# Interface mutations in a minibinder against an abasic site processing protein

Target, the abasic site processing protein from Alphaproteobacteria: MCARYELLTTLEGIAAGVVLRTPPTDDQVHKARAFERGEVRPTNLAPIITPDRTLAWIPWGLAVDWQNQPVINARAETLGSKPTFQPLLNRRCLVPASAYFEWRVTGREKIKTRIRADHSNVFTFAGLLSDNRFLIITCAPAPAIANIHDRMPVILDRAGQDLWLSDRPYSEVKSVLAPFGGDLAFEEITPPPKRQGVLVF

Starting minibinder, 81 residues: MSEEEEKELQRLMQNFLSYIFSRFIEEVLGDVLDEDEFYEALDKMLDIVNEEVEEIMKILKKNPEGAKILREILKEFEKGR

A model of the two together, with the target as the first chain:
Amino acid sequence: MCARYELLTTLEGIAAGVVLRTPPTDDQVHKARAFERGEVRPTNLAPIITPDRTLAWIPWGLAVDWQNQPVINARAETLGSKPTFQPLLNRRCLVPASAYFEWRVTGREKIKTRIRADHSNVFTFAGLLSDNRFLIITCAPAPAIANIHDRMPVILDRAGQDLWLSDRPYSEVKSVLAPFGGDLAFEEITPPPKRQGVLVF
Amino acid sequence: MSEEEEKELQRLMQNFLSYIFSRFIEEVLGDVLDEDEFYEALDKMLDIVNEEVEEIMKILKKNPEGAKILREILKEFEKGR
Repeated sequence: MCARYELLTTLEGIAAGVVLRTPPTDDQVHKARAFERGEVRPTNLAPIITPDRTLAWIPWGLAVDWQNQPVINARAETLGSKPTFQPLLNRRCLVPASAYFEWRVTGREKIKTRIRADHSNVFTFAGLLSDNRFLIITCAPAPAIANIHDRMPVILDRAGQDLWLSDRPYSEVKSVLAPFGGDLAFEEITPPPKRQGVLVF
Repeated sequence: MSEEEEKELQRLMQNFLSYIFSRFIEEVLGDVLDEDEFYEALDKMLDIVNEEVEEIMKILKKNPEGAKILREILKEFEKGR
């Protein structure tokens, strides 16, 4: 699943990765960044692209009445059958990102791995909206990254972005919710010695 | 049962079981999991509960009186939260 992504880019980077009705301002991009150097975590305010192709800054994670923590992902394979998500299937958005993170498990260690769509500074995830919050849709991993993690966010190319943001019913667009077919690049992040103090929730 | 009643029962069961399992994950596992593991557990829980609810619905379709009783019980649980 995706619990961390990056949006570290310029105005031109966002406008190059997705069609917008109006270009974002520098202030809009900076206000949407996560506290930590463009890394976005659950509950953080982040930009998303609504069907009218404008940016909105909203929190990551849907509120639900059965758990305290937000729902941050939904699995594409069962999205249409889950009561939680069925009311949201036509409330679609795009989530711009410059990369996302997974932790590859090796023995007792977890290696932070930065993953991006090759040939693109900004790409978009498929998302759903509820009550001014968003989640990211996930799928099975593309073969190139299957050794890193058993899930990936749905990454949409330009045609998939157009279809996902369209006013067509979910049954006509759900086929875009698949592992990314383009090139993916990744790099393992060897951390510097870290201070103790990882937040425990 | 009507299609609408089946959807309601499915939703009620999903919410009830998800509540129970999410309390365990949040209250017990929250002390031992880091952030990515914690959200992965919640995501997997929702998927597992959905699968089991679908199988239970197949059983309940053969027992409409039992399904009616269960729906009323779960409505009361939802009201009490």

The binder's first helix lies along the target loop from Trp66 to Gln69 and reaches Pro83. Its second helix sets hydrophobic side chains against target Pro42, Ile72 and Phe85, and acidic ones against Arg4, Arg75, Lys82 and Lys110. All structures and effects on binding are computed, not measured, and reflect a structure prediction model's assessment of the interface.

Each design is made from, and compared with, the best so far, called the reference. Mutations are always in the binder.

## 1. S18Q and K44L

Ser18 in helix 1 rests against target Trp66, while Lys44 in helix 2 grazes target Arg75. The design ranks worse and is dropped. Gln18 and Leu44 keep much the same contacts, but binder Asp47 loses its packing against Arg75. Neither mutation is clearly responsible.

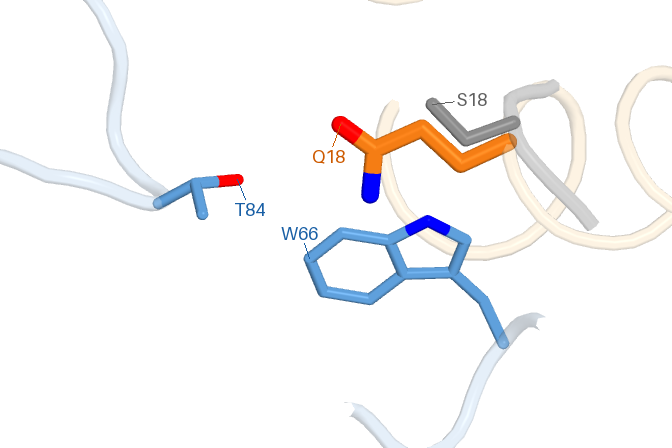
S18Q beside target Trp66 and Thr84, with the old side chain gray, the new one orange and target residues blue. In every panel, a dashed line is a polar contact in that particular model; a bond that most other predictions lack is treated as absent in the text.

## 2. S22G

Ser22 in helix 1 hydrogen-bonds to the backbone of target Trp66 and touches Gln67. Glycine is predicted to weaken binding, so serine stays. The bond disappears and Gly22 only brushes Gln67, suggesting a lost anchor that nothing here replaces.

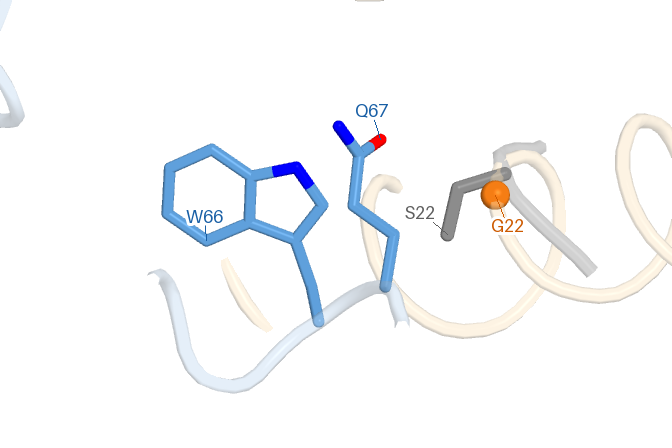
S22G with target Trp66 and Gln67.

## 3. D43V and M45L

In helix 2, Asp43 forms a salt bridge with target Arg75, and Met45 skims target Trp66 and Gln67. The pair underperforms badly in silico and is discarded. The binder cannot be placed reliably. Removing a charge partner of Arg75 is a plausible cause, though D43V is not tested alone.

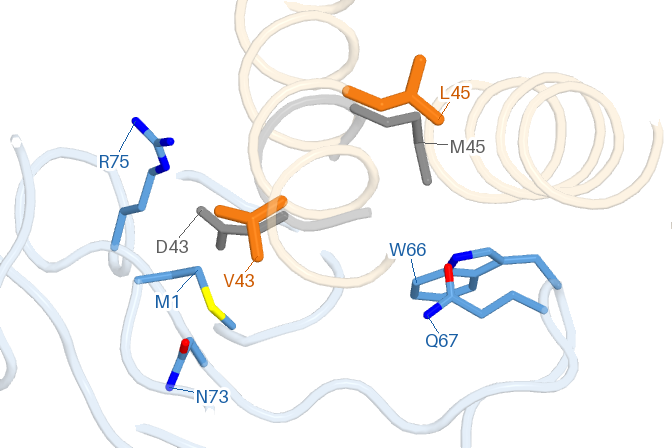
D43V and M45L laid onto the reference pose, near target Trp66, Gln67 and Arg75.

## 4. S18V and S22G

Both serines meet target Trp66, Ser18 by packing and Ser22 by a hydrogen bond. The design ranks far worse, has no dependable binding geometry and is not kept. Glycine probably contributes, as in design 2, but valine's share is unclear.

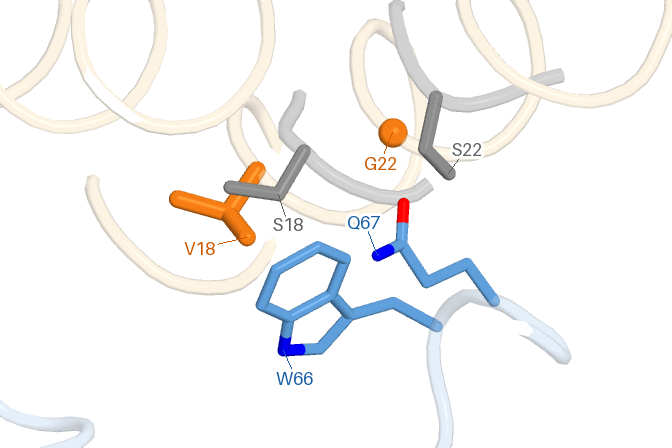
S18V and S22G beside target Trp66 and Gln67.

## 5. K7W

Lys7, early in helix 1, makes no lasting contact with the target. This mutation is predicted to strengthen binding and enters the reference. Trp7 lies against target Pro83, and binder Asn15 gains a hydrogen bond to target Trp66. Aromatic rings stack well on proline, which likely explains the gain.

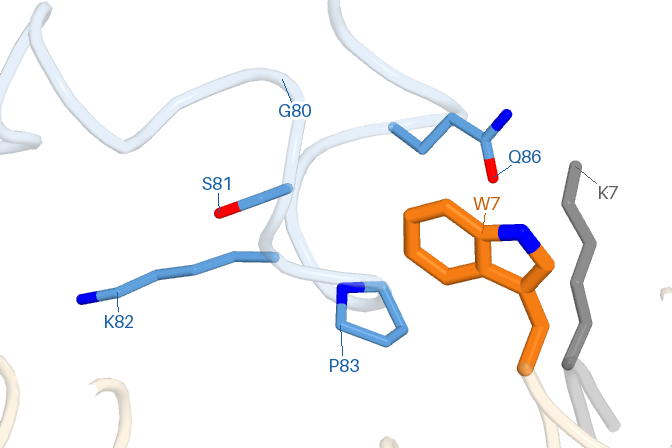
K7W with target Ser81, Pro83 and Gln86.

## 6. Y39R and D47S

In helix 2, Tyr39 nestles among target Pro42, Pro70 and Ile72, and Asp47 pairs with target Arg75. Predicted binding is far worse, and the reference stands. No reliable pose emerges. A charge in a hydrophobic patch, a lost salt bridge or both could be responsible.

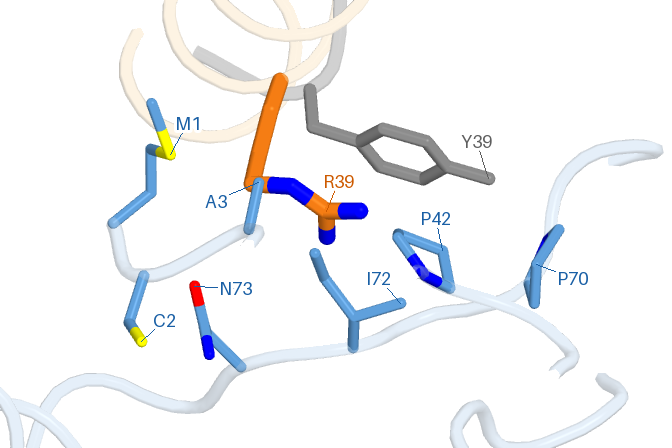
Y39R laid onto the reference pose, among target Pro42, Pro70 and Ile72.

## 7. Q14W and K44D

Gln14 in helix 1 only just reaches target Lys82 and Pro83, and Lys44 sits at the edge of target Arg75. The design outperforms the reference in silico and replaces it. Trp14 covers target Lys82, Pro83 and Thr84 and hydrogen-bonds to Thr84, while Asp44 forms a salt bridge with Arg75. Both added burial and an opposite charge plausibly help, but their effects are not separated.

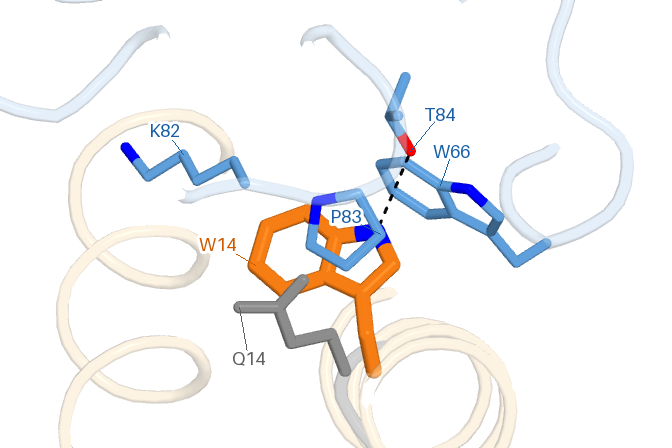
Q14W beside target Lys82, Pro83 and Thr84.

## 8. E26Q and D47E

Glu26 in helix 1 hydrogen-bonds to the backbone of target Asn68 and Gln69. Asp47 bridges target Arg75 and Lys82 and bonds to Thr78. This combination ranks far worse and is set aside. Gln26 bonds to Gln69 but loses the backbone bonds, which a carboxylate probably accepts better. Glu47 retains Thr78 and Lys82 but gives up the Arg75 salt bridge, so either mutation could matter.

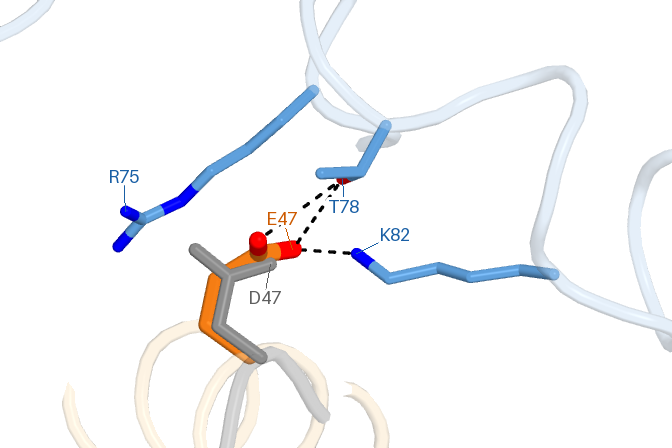
D47E with target Arg75, Thr78 and Lys82.

## 9. S22G and E26Q

Ser22 and Glu26 both hold the backbone of the target's Trp66 to Gln69 loop. Mutating them together is predicted to weaken binding sharply, and neither change is kept. Gly22 and Gln26 make only glancing contact, suggesting that helix 1 has lost its polar grip on the loop.

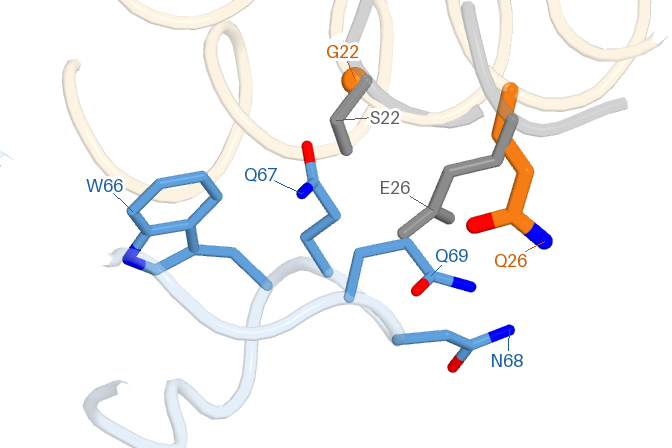
S22G and E26Q along target Trp66 to Gln69.

## 10. Q10F, S18V, D36Y and D47E

In helix 1, Gln10 bonds to the backbone of target Ser81, and Ser18 touches target Trp66. In helix 2, Asp36 meets target Trp103, and Asp47 engages target Arg75, Thr78 and Lys82. The design is predicted to bind better, and all four mutations carry forward.

Phe10 joins the residues around target Pro83, and Val18 stays on Trp66. Tyr36 contacts target Met1 and Trp103 and hydrogen-bonds to Glu102 and His149. Glu47 again lacks the Arg75 salt bridge. The new aromatic contacts may drive the gain, although none is isolated. Val18 and Glu47, both present in earlier rejected designs, are evidently tolerated here.

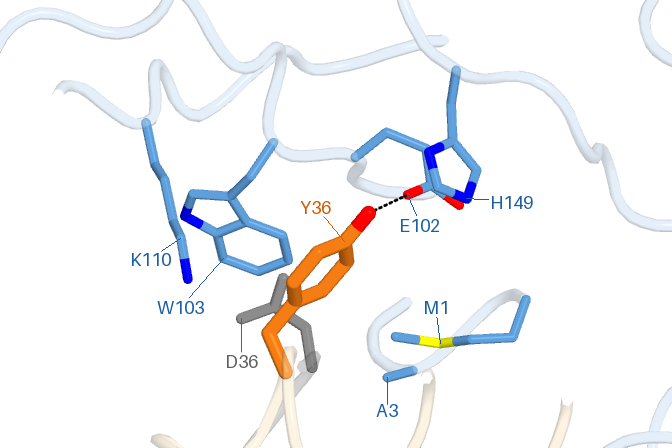
D36Y among target Met1, Glu102, Trp103 and His149.

## 11. W7Q, V18M, E26Y and E54Q

Trp7 contacts target Pro83 and Gln86, Val18 and Glu26 engage the target's Trp66 loop, and Glu54 in helix 2 grazes target Ser81. The ranking is essentially unchanged, so the reference stays. Gln7 disengages, and Tyr26 trades backbone bonds for packing against target Gln69. Met18 and Gln54 preserve the old contacts. The contacts do not explain why the losses cost so little.

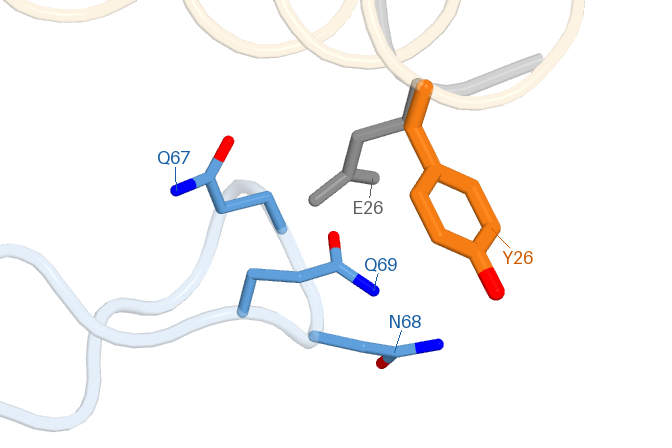
E26Y beside target Gln67, Asn68 and Gln69.

## 12. W7K, W14Q, V18S and E47G

Both tryptophans lie on target Pro83, Val18 meets target Trp66, and Glu47 engages target Arg75, Thr78 and Lys82. The design underperforms by a wide margin in silico and is dropped. Ser18 still reaches Trp66, but Gln14 makes marginal contact, and Lys7 and Gly47 make none that persists. The combined loss around Lys82 and Pro83 is the likely cause.

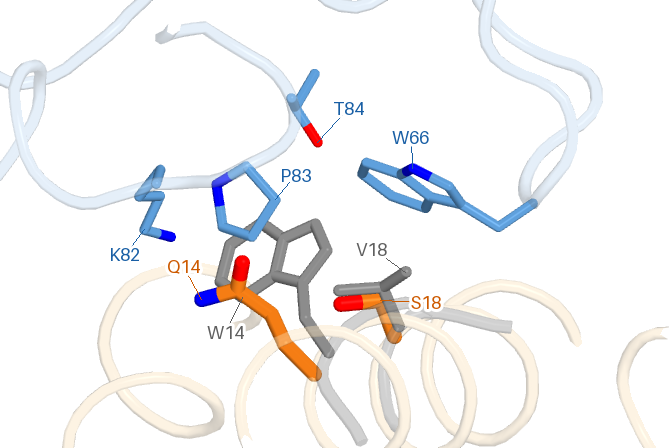
W14Q and V18S with target Trp66, Lys82, Pro83 and Thr84.

## 13. D43H, D44L, E47M and E54V

Asp43 and Asp44 pair with target Arg75, Glu47 pairs with target Lys82, and Glu54 lightly touches target Ser81. The result ranks far worse and is not adopted. Its placement on the target is uncertain, probably because helix 2 no longer complements this basic patch.

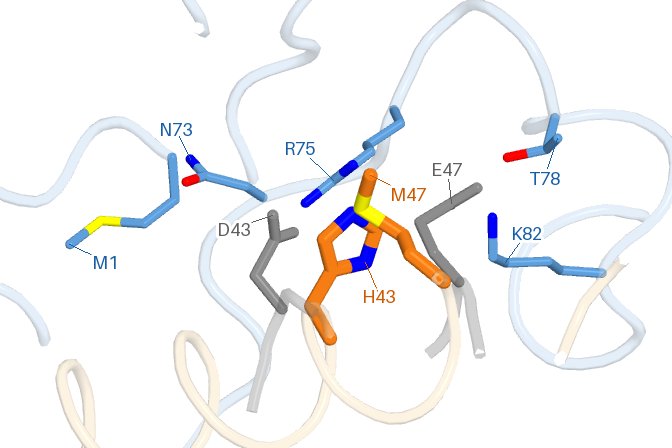
D43H and E47M laid onto the reference pose, near target Arg75, Thr78 and Lys82.

## 14. S22G, Y36E, L42Q and E47D

Ser22 bonds to target Trp66, and Tyr36 to target Glu102 and His149. Leu42 in helix 2 touches target Gln67, and Glu47 pairs with target Lys82. Predicted binding is about the same, and the reference is retained.

Gly22 bonds through its backbone to Gln67, Glu36 pairs with target Arg4, and Asp47 regains the bridge to target Arg75. Gln42 contacts target Trp66 and Val71 and bonds to Gln67 and the Pro70 backbone. These additions may offset the missing serine and tyrosine.

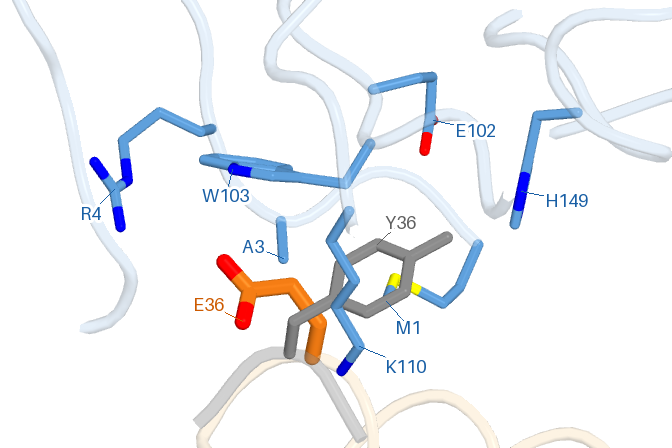
Y36E among target Met1, Arg4 and Trp103.

## 15. L42V and N50H

Leu42 rests against target Gln67, while Asn50, further along helix 2, bonds to target Ser81 and touches Lys82. The design ranks better and becomes the reference. Val42 still meets Gln67. His50 keeps the Ser81 bond and spreads over target Thr78, Ser81 and Lys82. The ring's broader contact may account for the gain, though valine could also contribute.

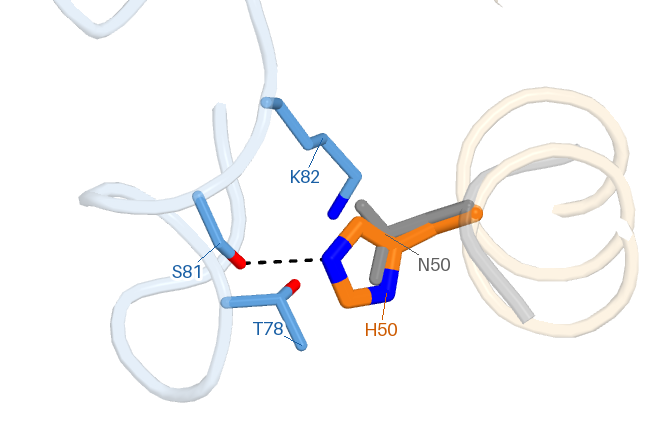
N50H beside target Thr78, Ser81 and Lys82.

## 16. W14G, E26S, F38T and E47Y

Trp14 covers target Lys82 to Thr84, and Glu26 holds the backbone of target Asn68 and Gln69. Phe38 in helix 2 lies against target Gln67 and Gln69, and Glu47 pairs with target Lys82. The design is predicted to bind far worse and is discarded. With no trustworthy pose, the cause can only be inferred: two aromatic contacts and two acidic anchors are removed at once.

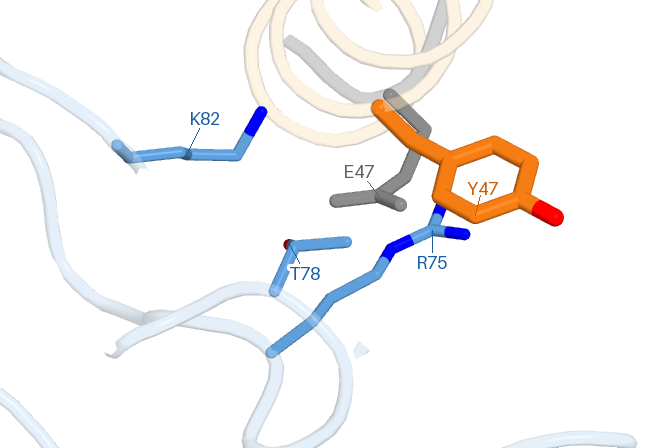
E47Y with target Arg75, Thr78 and Lys82.

## Final design and what the predictions favor

Design 15 is the best overall, ranking far better than the start with a confidently predicted interface. It carries K7W, Q10F, Q14W, S18V, D36Y, L42V, K44D, D47E and N50H.

Final sequence: MSEEEEWELFRLMWNFLVYIFSRFIEEVLGDVLDEYEFYEAVDDMLEIVHEEVEEIMKILKKNPEGAKILREILKEFEKGR

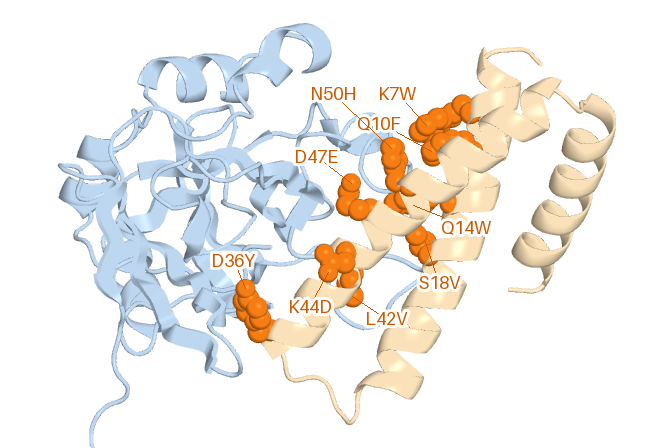
The final complex, with the target pale blue, the binder pale orange and side chains that differ from the start as orange spheres.

The predictions favor aromatic residues at binder positions 7, 10 and 14, around target Pro83. Only Trp7 shows a gain in isolation, and even it is dispensable in one combination. Along the target's Trp66 loop, they favor binder Ser22 and Glu26 as backbone hydrogen-bond partners, with valine accepted at 18.

On helix 2, they favor acids at 43, 44 and 47 facing target Arg75 and Lys82, with either aspartate or glutamate at 47. The best design also has Tyr39 against target Pro42 and Ile72, Tyr36 against target Trp103, and His50 against target Ser81, although none is tested alone.

The changes to avoid, judged mostly from combined mutations, are neutralizing the acidic cluster, placing arginine at 39 or glutamine at 26, and shrinking Trp14. Glycine at 22 is also disfavored, appearing tolerable only alongside new contacts to the same loop.